The target was a PTS EIIA type-4 domain-containing protein from Calditrichota.

Target sequence: MMRLGVVICHGKLAFELLHTVERLMGRFENLLAFSNDGVAPQTLFEQVVEAIRSRKATELLILVDLRGGNCWRIGKMLEREFEKAHVVSGVNVPMVISFITKQEHLAFEELSRTVEQDGHRGILLE

Starting nanobody, numbered sequentially along the chain: DVQLQESGGGLVQAGGSLRLSCAASGSTAGDYLLGWWRQAPGKEREFVARIIGEKPTALADSVKGRFTISIDSAENTLALQMNRLKPEDTAVYYCFAFQDVIYWGQGTQVTVSS

In silico complex, binder last:
Amino acid sequence: MMRLGVVICHGKLAFELLHTVERLMGRFENLLAFSNDGVAPQTLFEQVVEAIRSRKATELLILVDLRGGNCWRIGKMLEREFEKAHVVSGVNVPMVISFITKQEHLAFEELSRTVEQDGHRGILLE
Amino acid sequence: DVQLQESGGGLVQAGGSLRLSCAASGSTAGDYLLGWWRQAPGKEREFVARIIGEKPTALADSVKGRFTISIDSAENTLALQMNRLKPEDTAVYYCFAFQDVIYWGQGTQVTVSS
Repeated sequence: MMRLGVVICHGKLAFELLHTVERLMGRFENLLAFSNDGVAPQTLFEQVVEAIRSRKATELLILVDLRGGNCWRIGKMLEREFEKAHVVSGVNVPMVISFITKQEHLAFEELSRTVEQDGHRGILLE
Repeated sequence: DVQLQESGGGLVQAGGSLRLSCAASGSTAGDYLLGWWRQAPGKEREFVARIIGEKPTALADSVKGRFTISIDSAENTLALQMNRLKPEDTAVYYCFAFQDVIYWGQGTQVTVSS
């Protein structure tokens, strides 16, 4: 099964998150970054759908920045467009690393919950 | 907690080889993303290689074709085989492990003379 992580954020955040993780952990596959910057919502949705379908992905973990925001709304539209898709908001570096580390050996539902949990575990008051 | 101990560094002539090892102890539940970083004098740490479980590896472009990362499951150690070494490979090499946070080893010096 082709599994894909899709990061959609305002500004350059999605690209910088993936770039940061690449510098820390090396190159990885099965993660895409998108921005709503300078792109109408329907156009962004269509671009993301095309990228997903061209890769023939069947399971989608969609990571967005602000719950309730425009990127989140695109994520919810993608959930309706694809049979196996989940949206997780509040994306951070631990979530991206969790996906990379675990996406090959967890079942999709467990992977989705685990990525959310690891995002929380990566936030500690010291 | 995971504790990491590097070994195998040293002085080698250009064109030579070294094998670095990293022994891990402590909590080992689940899969770890394991790898190597290096820091040359006056430079920031840079990624060298990583492995997840015993499967996908990634190598920095500057070391592809020369370095190999592996896990010796019998010895429970992470290894970095470094071949065709160049003076620019001179650095302190750090083992790292990631599961929920990043753990670092103390580093081992590799010096490649011309």

All structures and binding effects described here were computed, not measured.

The first variant combined Ala58Lys in the binder's CDR2 with Phe98Tyr in CDR3, and scored far below the starting design. Ala58 had grazed target Arg27, while Phe98 had packed against target Met25 and Ile97. No reliable binding pose emerged, but repulsion between the new lysine and that arginine was a plausible cause.

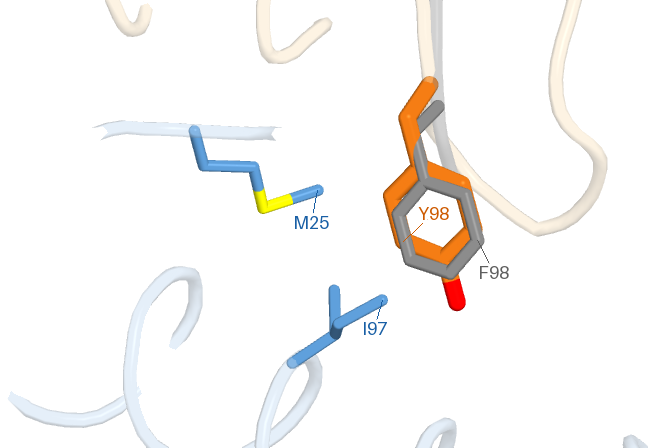
Phe98Tyr near target Met25 and Ile97, with the old side chain gray, the new one orange and target residues blue. The close-ups each come from a single predicted structure, whose polar contacts are dashed; only those that persist from model to model count as bonds in the text.

With Pro56Lys and Ala58Asp, both in CDR2, predicted affinity fell steeply. The original residues had lightly touched target Glu104 and Arg27, respectively. Although both new charges looked complementary, the binder could not be placed with confidence, and the starting design remained the current lead.

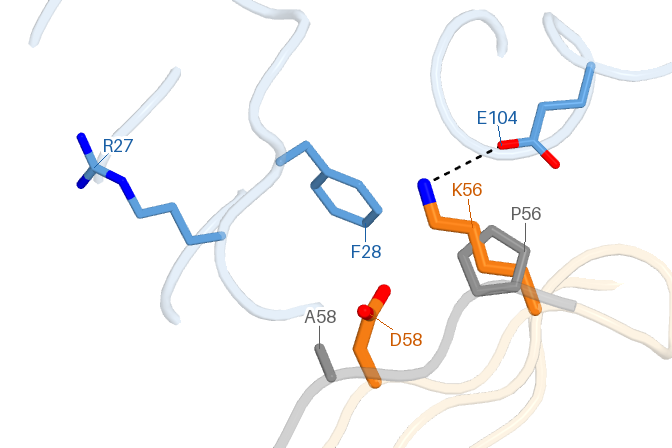
Pro56Lys and Ala58Asp with target Arg27, Phe28 and Glu104.

Leu33Ala in CDR1 and Ile52Leu in CDR2 left predicted affinity about unchanged and were not kept. The smaller Ala33 only brushed target Met25 and Thr101, where leucine had packed against the methionine. Leu52 kept target Ile100 but traded Thr101 for Phe28, and binder Asp61 lost its salt bridge to target Arg27.

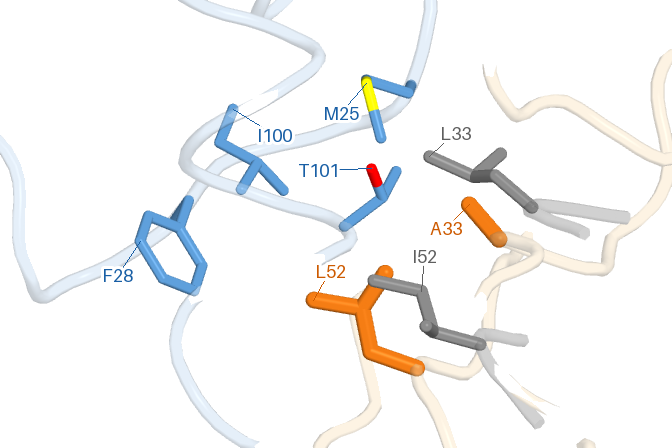
Ile52Leu and Leu33Ala among target Met25, Phe28, Ile100 and Thr101.

Pairing Ile52Leu with Thr57Ser in CDR2 scored below the current lead. Ile52 had rested on target Ile100 and Thr101, whereas Thr57 had no stable partner. The variant gave no dependable pose, so contacts could not explain the drop.

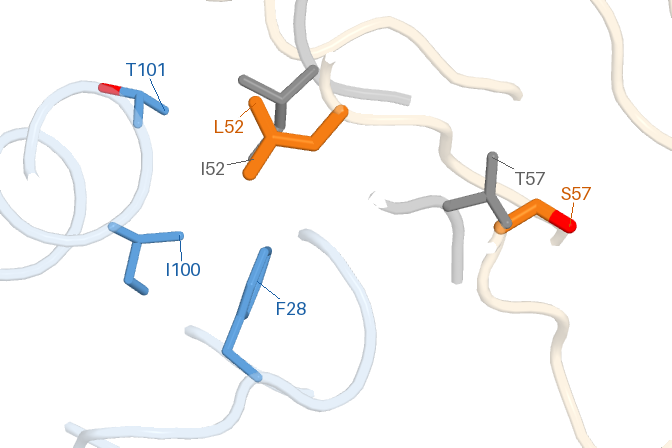
Ile52Leu and Thr57Ser with target Phe28, Ile100 and Thr101.

Arg50Lys and Ile52Tyr came next, and predicted affinity fell sharply. Arg50 in CDR2 had hydrogen-bonded to the backbone of target Met25 and Arg27. Lysine cannot reproduce arginine's spread of hydrogen-bond donors, and tyrosine may have crowded the isoleucine's site, though the pose was too uncertain to confirm either idea.

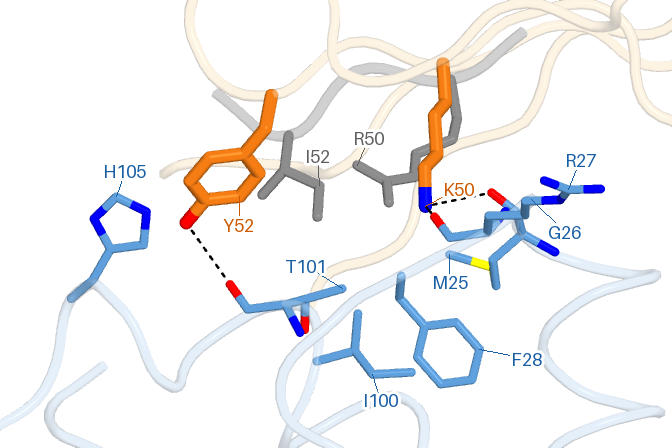
Arg50Lys and Ile52Tyr near target Met25, Arg27, Ile100 and Thr101.

The CDR3 pair Phe98Asp and Ile102Tyr scored far below the current lead. Phe98 had covered target Met25 and Ile97, with binder Ile102 just reaching the methionine. No trustworthy pose resulted, perhaps because a carboxylate is costly to bury against such nonpolar side chains.

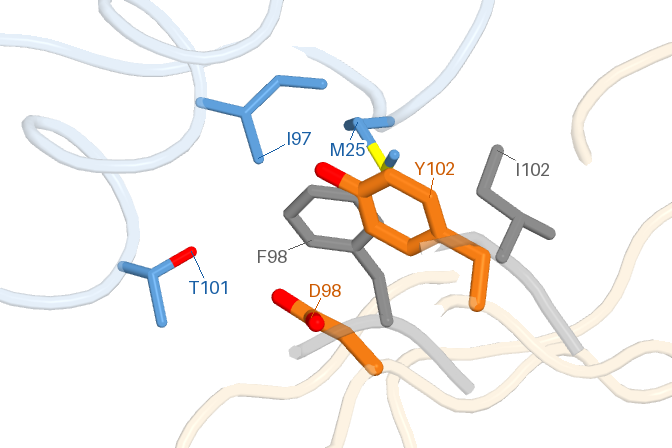
Phe98Asp and Ile102Tyr, laid onto the earlier design's pose, with target Met25, Ile97 and Thr101.

When Leu33Ala was joined by Pro56Gly, predicted affinity rose, and this variant became the current lead. Ala33 only grazed target Met25 and Thr101, and Gly56 gave up proline's faint contact with target Glu104. Binder Phe98 gained packing against target Leu24, while binder Asp61 lost its salt bridge and binder Phe96 left target Met25. The smaller residues may have let the loops settle differently, but neither edit was tested alone.

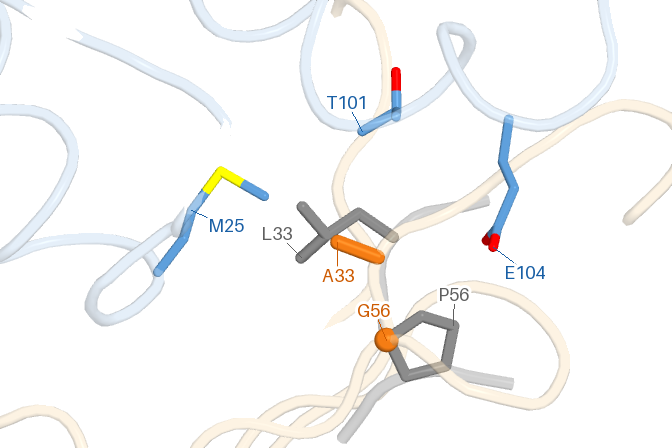
Leu33Ala and Pro56Gly with target Met25, Thr101 and Glu104.

Arg50Tyr with Ala58Glu scored far below the new lead and had no credible pose. Arg50 had packed against target Met25 and bonded to the backbone there and at Arg27, an arrangement tyrosine was unlikely to match. Glu58 could also have been responsible, since every variant with a charge at that position had fared badly.

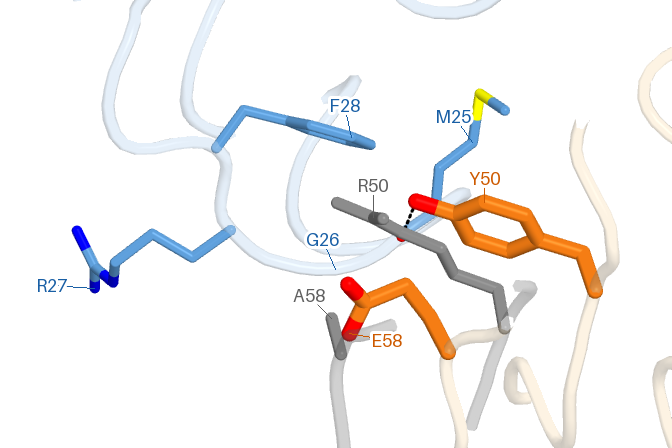
Arg50Tyr and Ala58Glu beside target Met25, Gly26, Arg27 and Phe28.

Ala33Asp and Phe98Leu brought a large fall in predicted affinity. Ala33 had sat beside target Met25 and Thr101, and Phe98 against target Leu24 and Ile97. The new pose was unresolved, but adding a charge while removing an aromatic ring probably suited this largely nonpolar patch poorly.

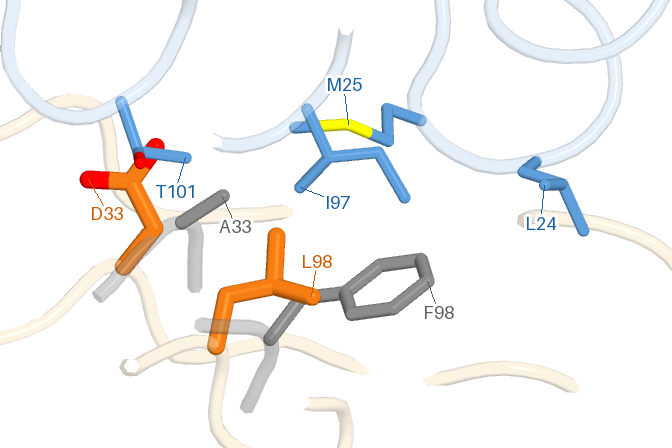
Phe98Leu and Ala33Asp with target Leu24, Met25, Ile97 and Thr101.

Phe98Tyr with Gln99Glu in CDR3 scored level with the current lead and was set aside. Tyr98 held target Ile97 but lost Leu24. Glu99 lost glutamine's light touch on target Ile97 and only grazed Lys102, forming no salt bridge. Tolerance of tyrosine here suggested that Ala58Lys had been the larger problem in the first variant.

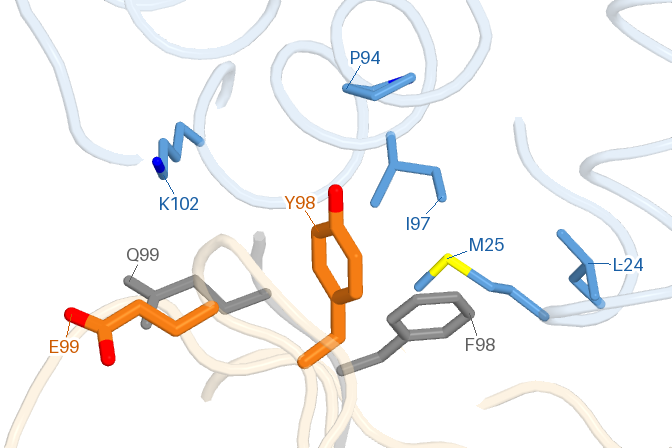
Phe98Tyr and Gln99Glu near target Leu24, Met25, Ile97 and Lys102.

With Gly53Ser in CDR2 and Ile102Phe in CDR3, predicted affinity rose, and both were carried forward. Neither position had made a lasting contact in the previous lead. Phe102 now packed against target Met25 and Ile97, Ser53 brushed target Glu104, and binder Gln99 gained a backbone hydrogen bond to target Lys102, although binder Phe98 left target Leu24. The added ring plausibly covered more hydrophobic surface, but its share of the gain was not isolated.

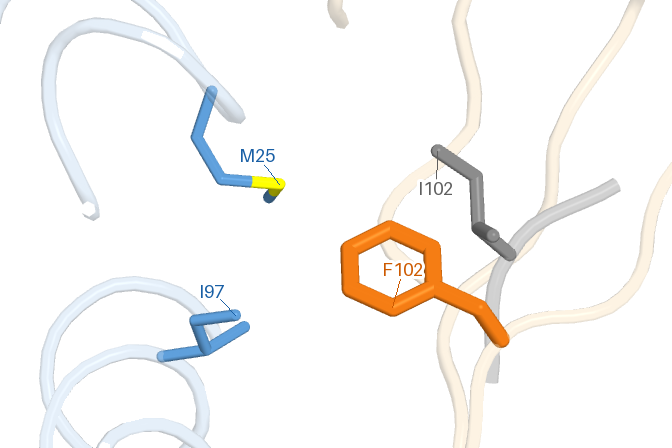
Ile102Phe with target Met25 and Ile97.

The CDR2 edits Glu54Ser and Gly56Thr made no appreciable difference to predicted affinity, so the current lead stood. Position 54 stayed clear of the target, while Thr56 just reached target Glu104. Binder Ser53 gained packing and a hydrogen bond with target His105, to no net benefit.

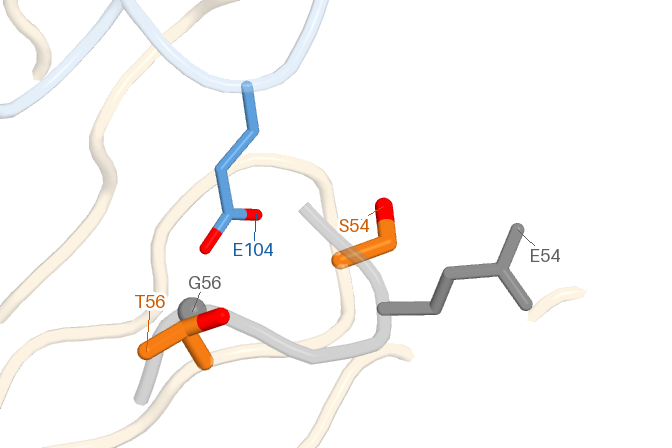
Gly56Thr and Glu54Ser with target Glu104.

Gly56Thr combined with Phe98Tyr scored above the current lead and replaced it. Where glycine had made no contact, Thr56 hydrogen-bonded to target Glu104, a natural partner for a hydroxyl. Tyr98 kept target Ile97 but lost Thr101, and the contacts recently gained by binder Gln99 and Phe102 disappeared. Each edit had earlier appeared in a neutral pair, so the benefit seemed to depend on context.

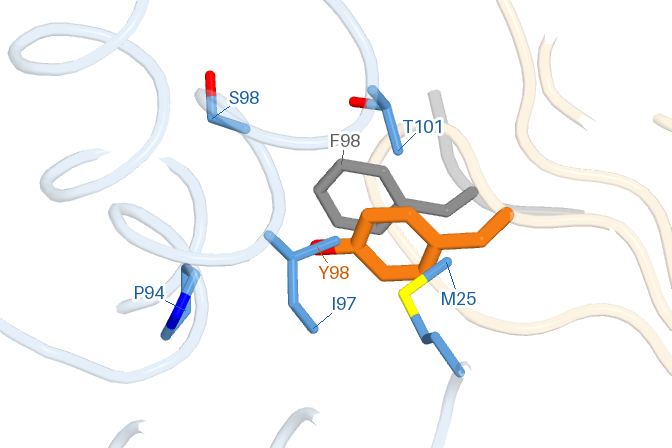
Phe98Tyr among target Met25, Pro94, Ile97, Ser98 and Thr101.

After Asp31Phe and Tyr32Asp in CDR1, predicted affinity rose, and both edits were kept. Neither old residue had steadily engaged the target in the previous lead, nor did Phe31. Asp32, however, packed against target Thr101 and formed a salt bridge with target Lys102, making it the likelier contributor. Binder Phe102 also regained target Met25 and Ile97, while binder Trp37 and Ala58 lost packing against target Leu24 and Gly26, respectively.

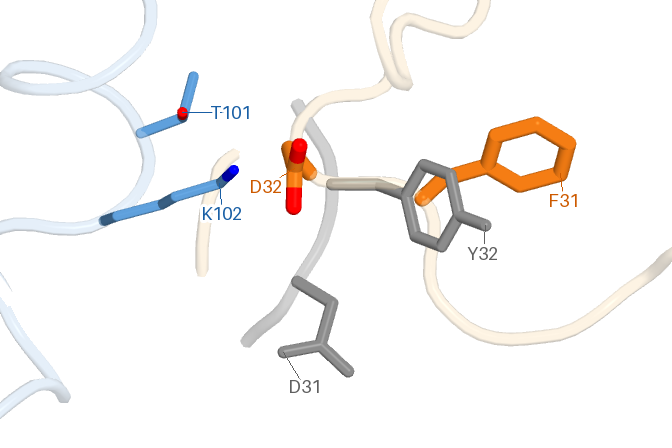
Tyr32Asp and Asp31Phe with target Thr101 and Lys102.

Glu54Ser and Ala58Gly scored about the same as the current lead and were not adopted. Position 54 still had no partner, and Gly58 gave up alanine's slight contacts with target Met25 and Arg27. Binder Arg50 and Ile52 picked up target Phe28, with the isoleucine leaving target Ile100. Position 58 thus appeared to tolerate shrinking.

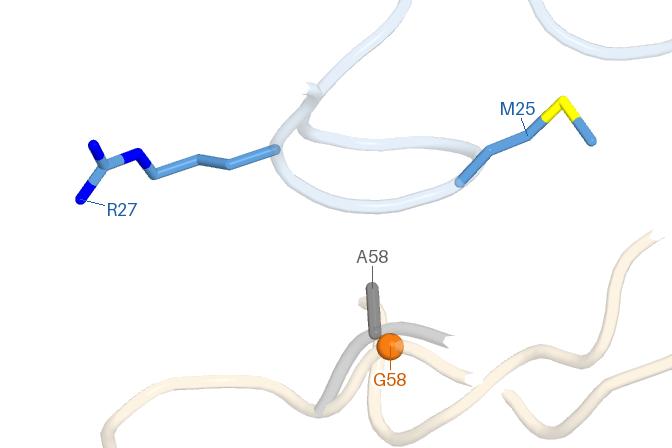
Ala58Gly beside target Met25 and Arg27.

With Glu54Ser and Lys55Gly in CDR2, predicted affinity held steady and the current lead stayed. Both old residues had been off the interface; Ser54 now packed against and hydrogen-bonded to target Glu104. Binder Trp37 and Asp100 gained packing against target Leu24 and Arg121, respectively. These gains may have been offset as binder Ile52 left target Ile100 and binder Phe102 left target Ile97.

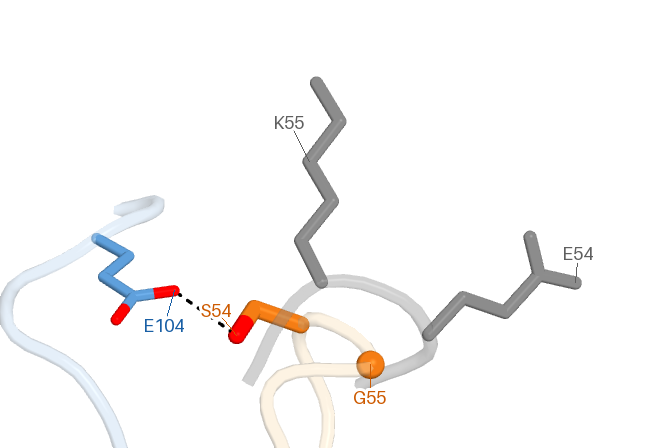
Glu54Ser and Lys55Gly near target Glu104, with the old binder laid onto the new pose.

Asp32Tyr and Phe102Leu scored below the current lead. Tyr32 lay against target Thr101, Lys102 and His105 but could not replace the salt bridge. Leu102 lost the ring's packing on target Leu24, Met25 and Ile97, and binder Ile52 left target Ile100. Gains elsewhere, including relief of a like-charge approach between binder Asp100 and target Asp118, evidently did not compensate.

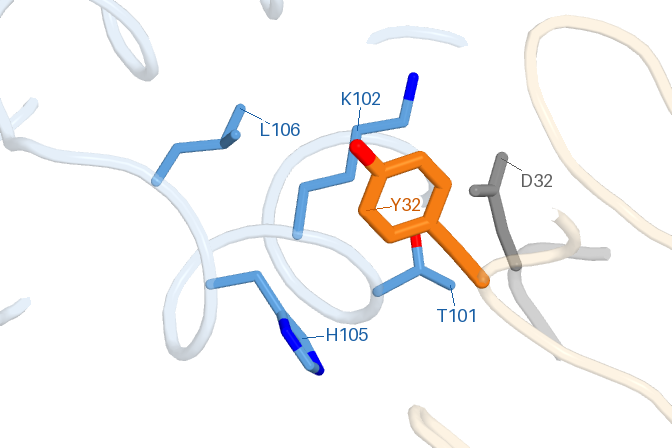
Asp32Tyr with target Thr101, Lys102, His105 and Leu106.

Ser53Asn with Phe102Leu left predicted affinity essentially unchanged and was not kept. Asn53 exchanged serine's hydrogen bond to target Glu104 for one to the backbone of target Thr101, and packed against target His105. Leu102 again lacked a stable contact, and binder Ile52 again left target Ile100. This pointed to losing Asp32 as the previous variant's main cost, unless Asn53 was compensating here.

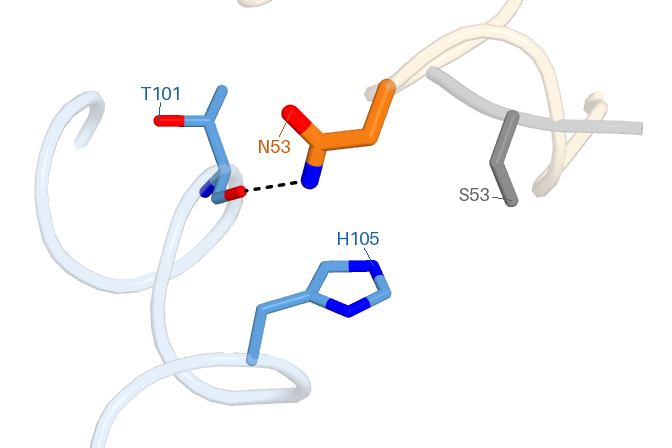
Ser53Asn near target Thr101 and His105, with the old binder laid onto the new pose.

The best design overall carried Asp31Phe, Tyr32Asp, Leu33Ala, Gly53Ser, Pro56Thr, Phe98Tyr and Ile102Phe. It scored far above the starting nanobody, and its interface was predicted with confidence.

Final sequence: DVQLQESGGGLVQAGGSLRLSCAASGSTAGFDALGWWRQAPGKEREFVARIISEKTTALADSVKGRFTISIDSAENTLALQMNRLKPEDTAVYYCFAYQDVFYWGQGTQVTVSS

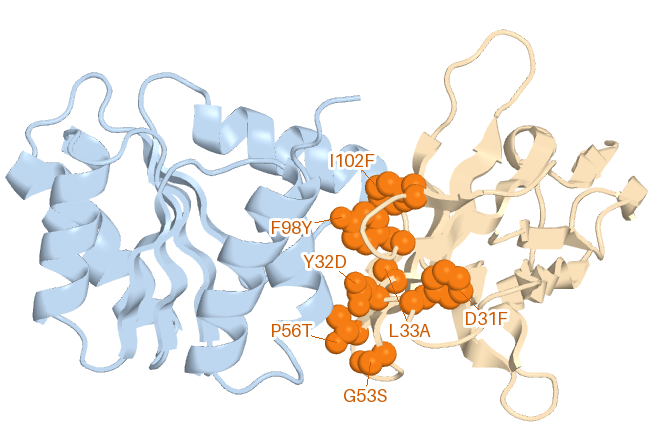
The final complex, with the target pale blue, the binder pale orange and side chains that differ from the start as orange spheres.

The predictions favored a binder that covered target Leu24, Met25 and Ile97 with hydrophobic side chains and supplied polar partners nearby. That meant phenylalanine or tyrosine at binder position 98 and, less strictly, phenylalanine at 102, with Ile52 against target Ile100 and Thr101. An acid at 32 suited target Lys102, and small hydroxyl side chains at 53 and 56 suited target Glu104, though asparagine was tolerated at 53. Every lead retained Arg50 for its bonds to the target backbone. In the unedited framework, Trp37 bonded to the backbone of target Leu24, Glu44 paired with target Arg23, and Phe47 rested on target Met25 and Gly26.

The predictions disfavored variants that replaced binder Arg50, put a charge at 58 or an aspartate at 33, removed the ring at 98, or put tyrosine at 52. Each of those warnings came from paired edits, so the blame on any single residue remained an inference.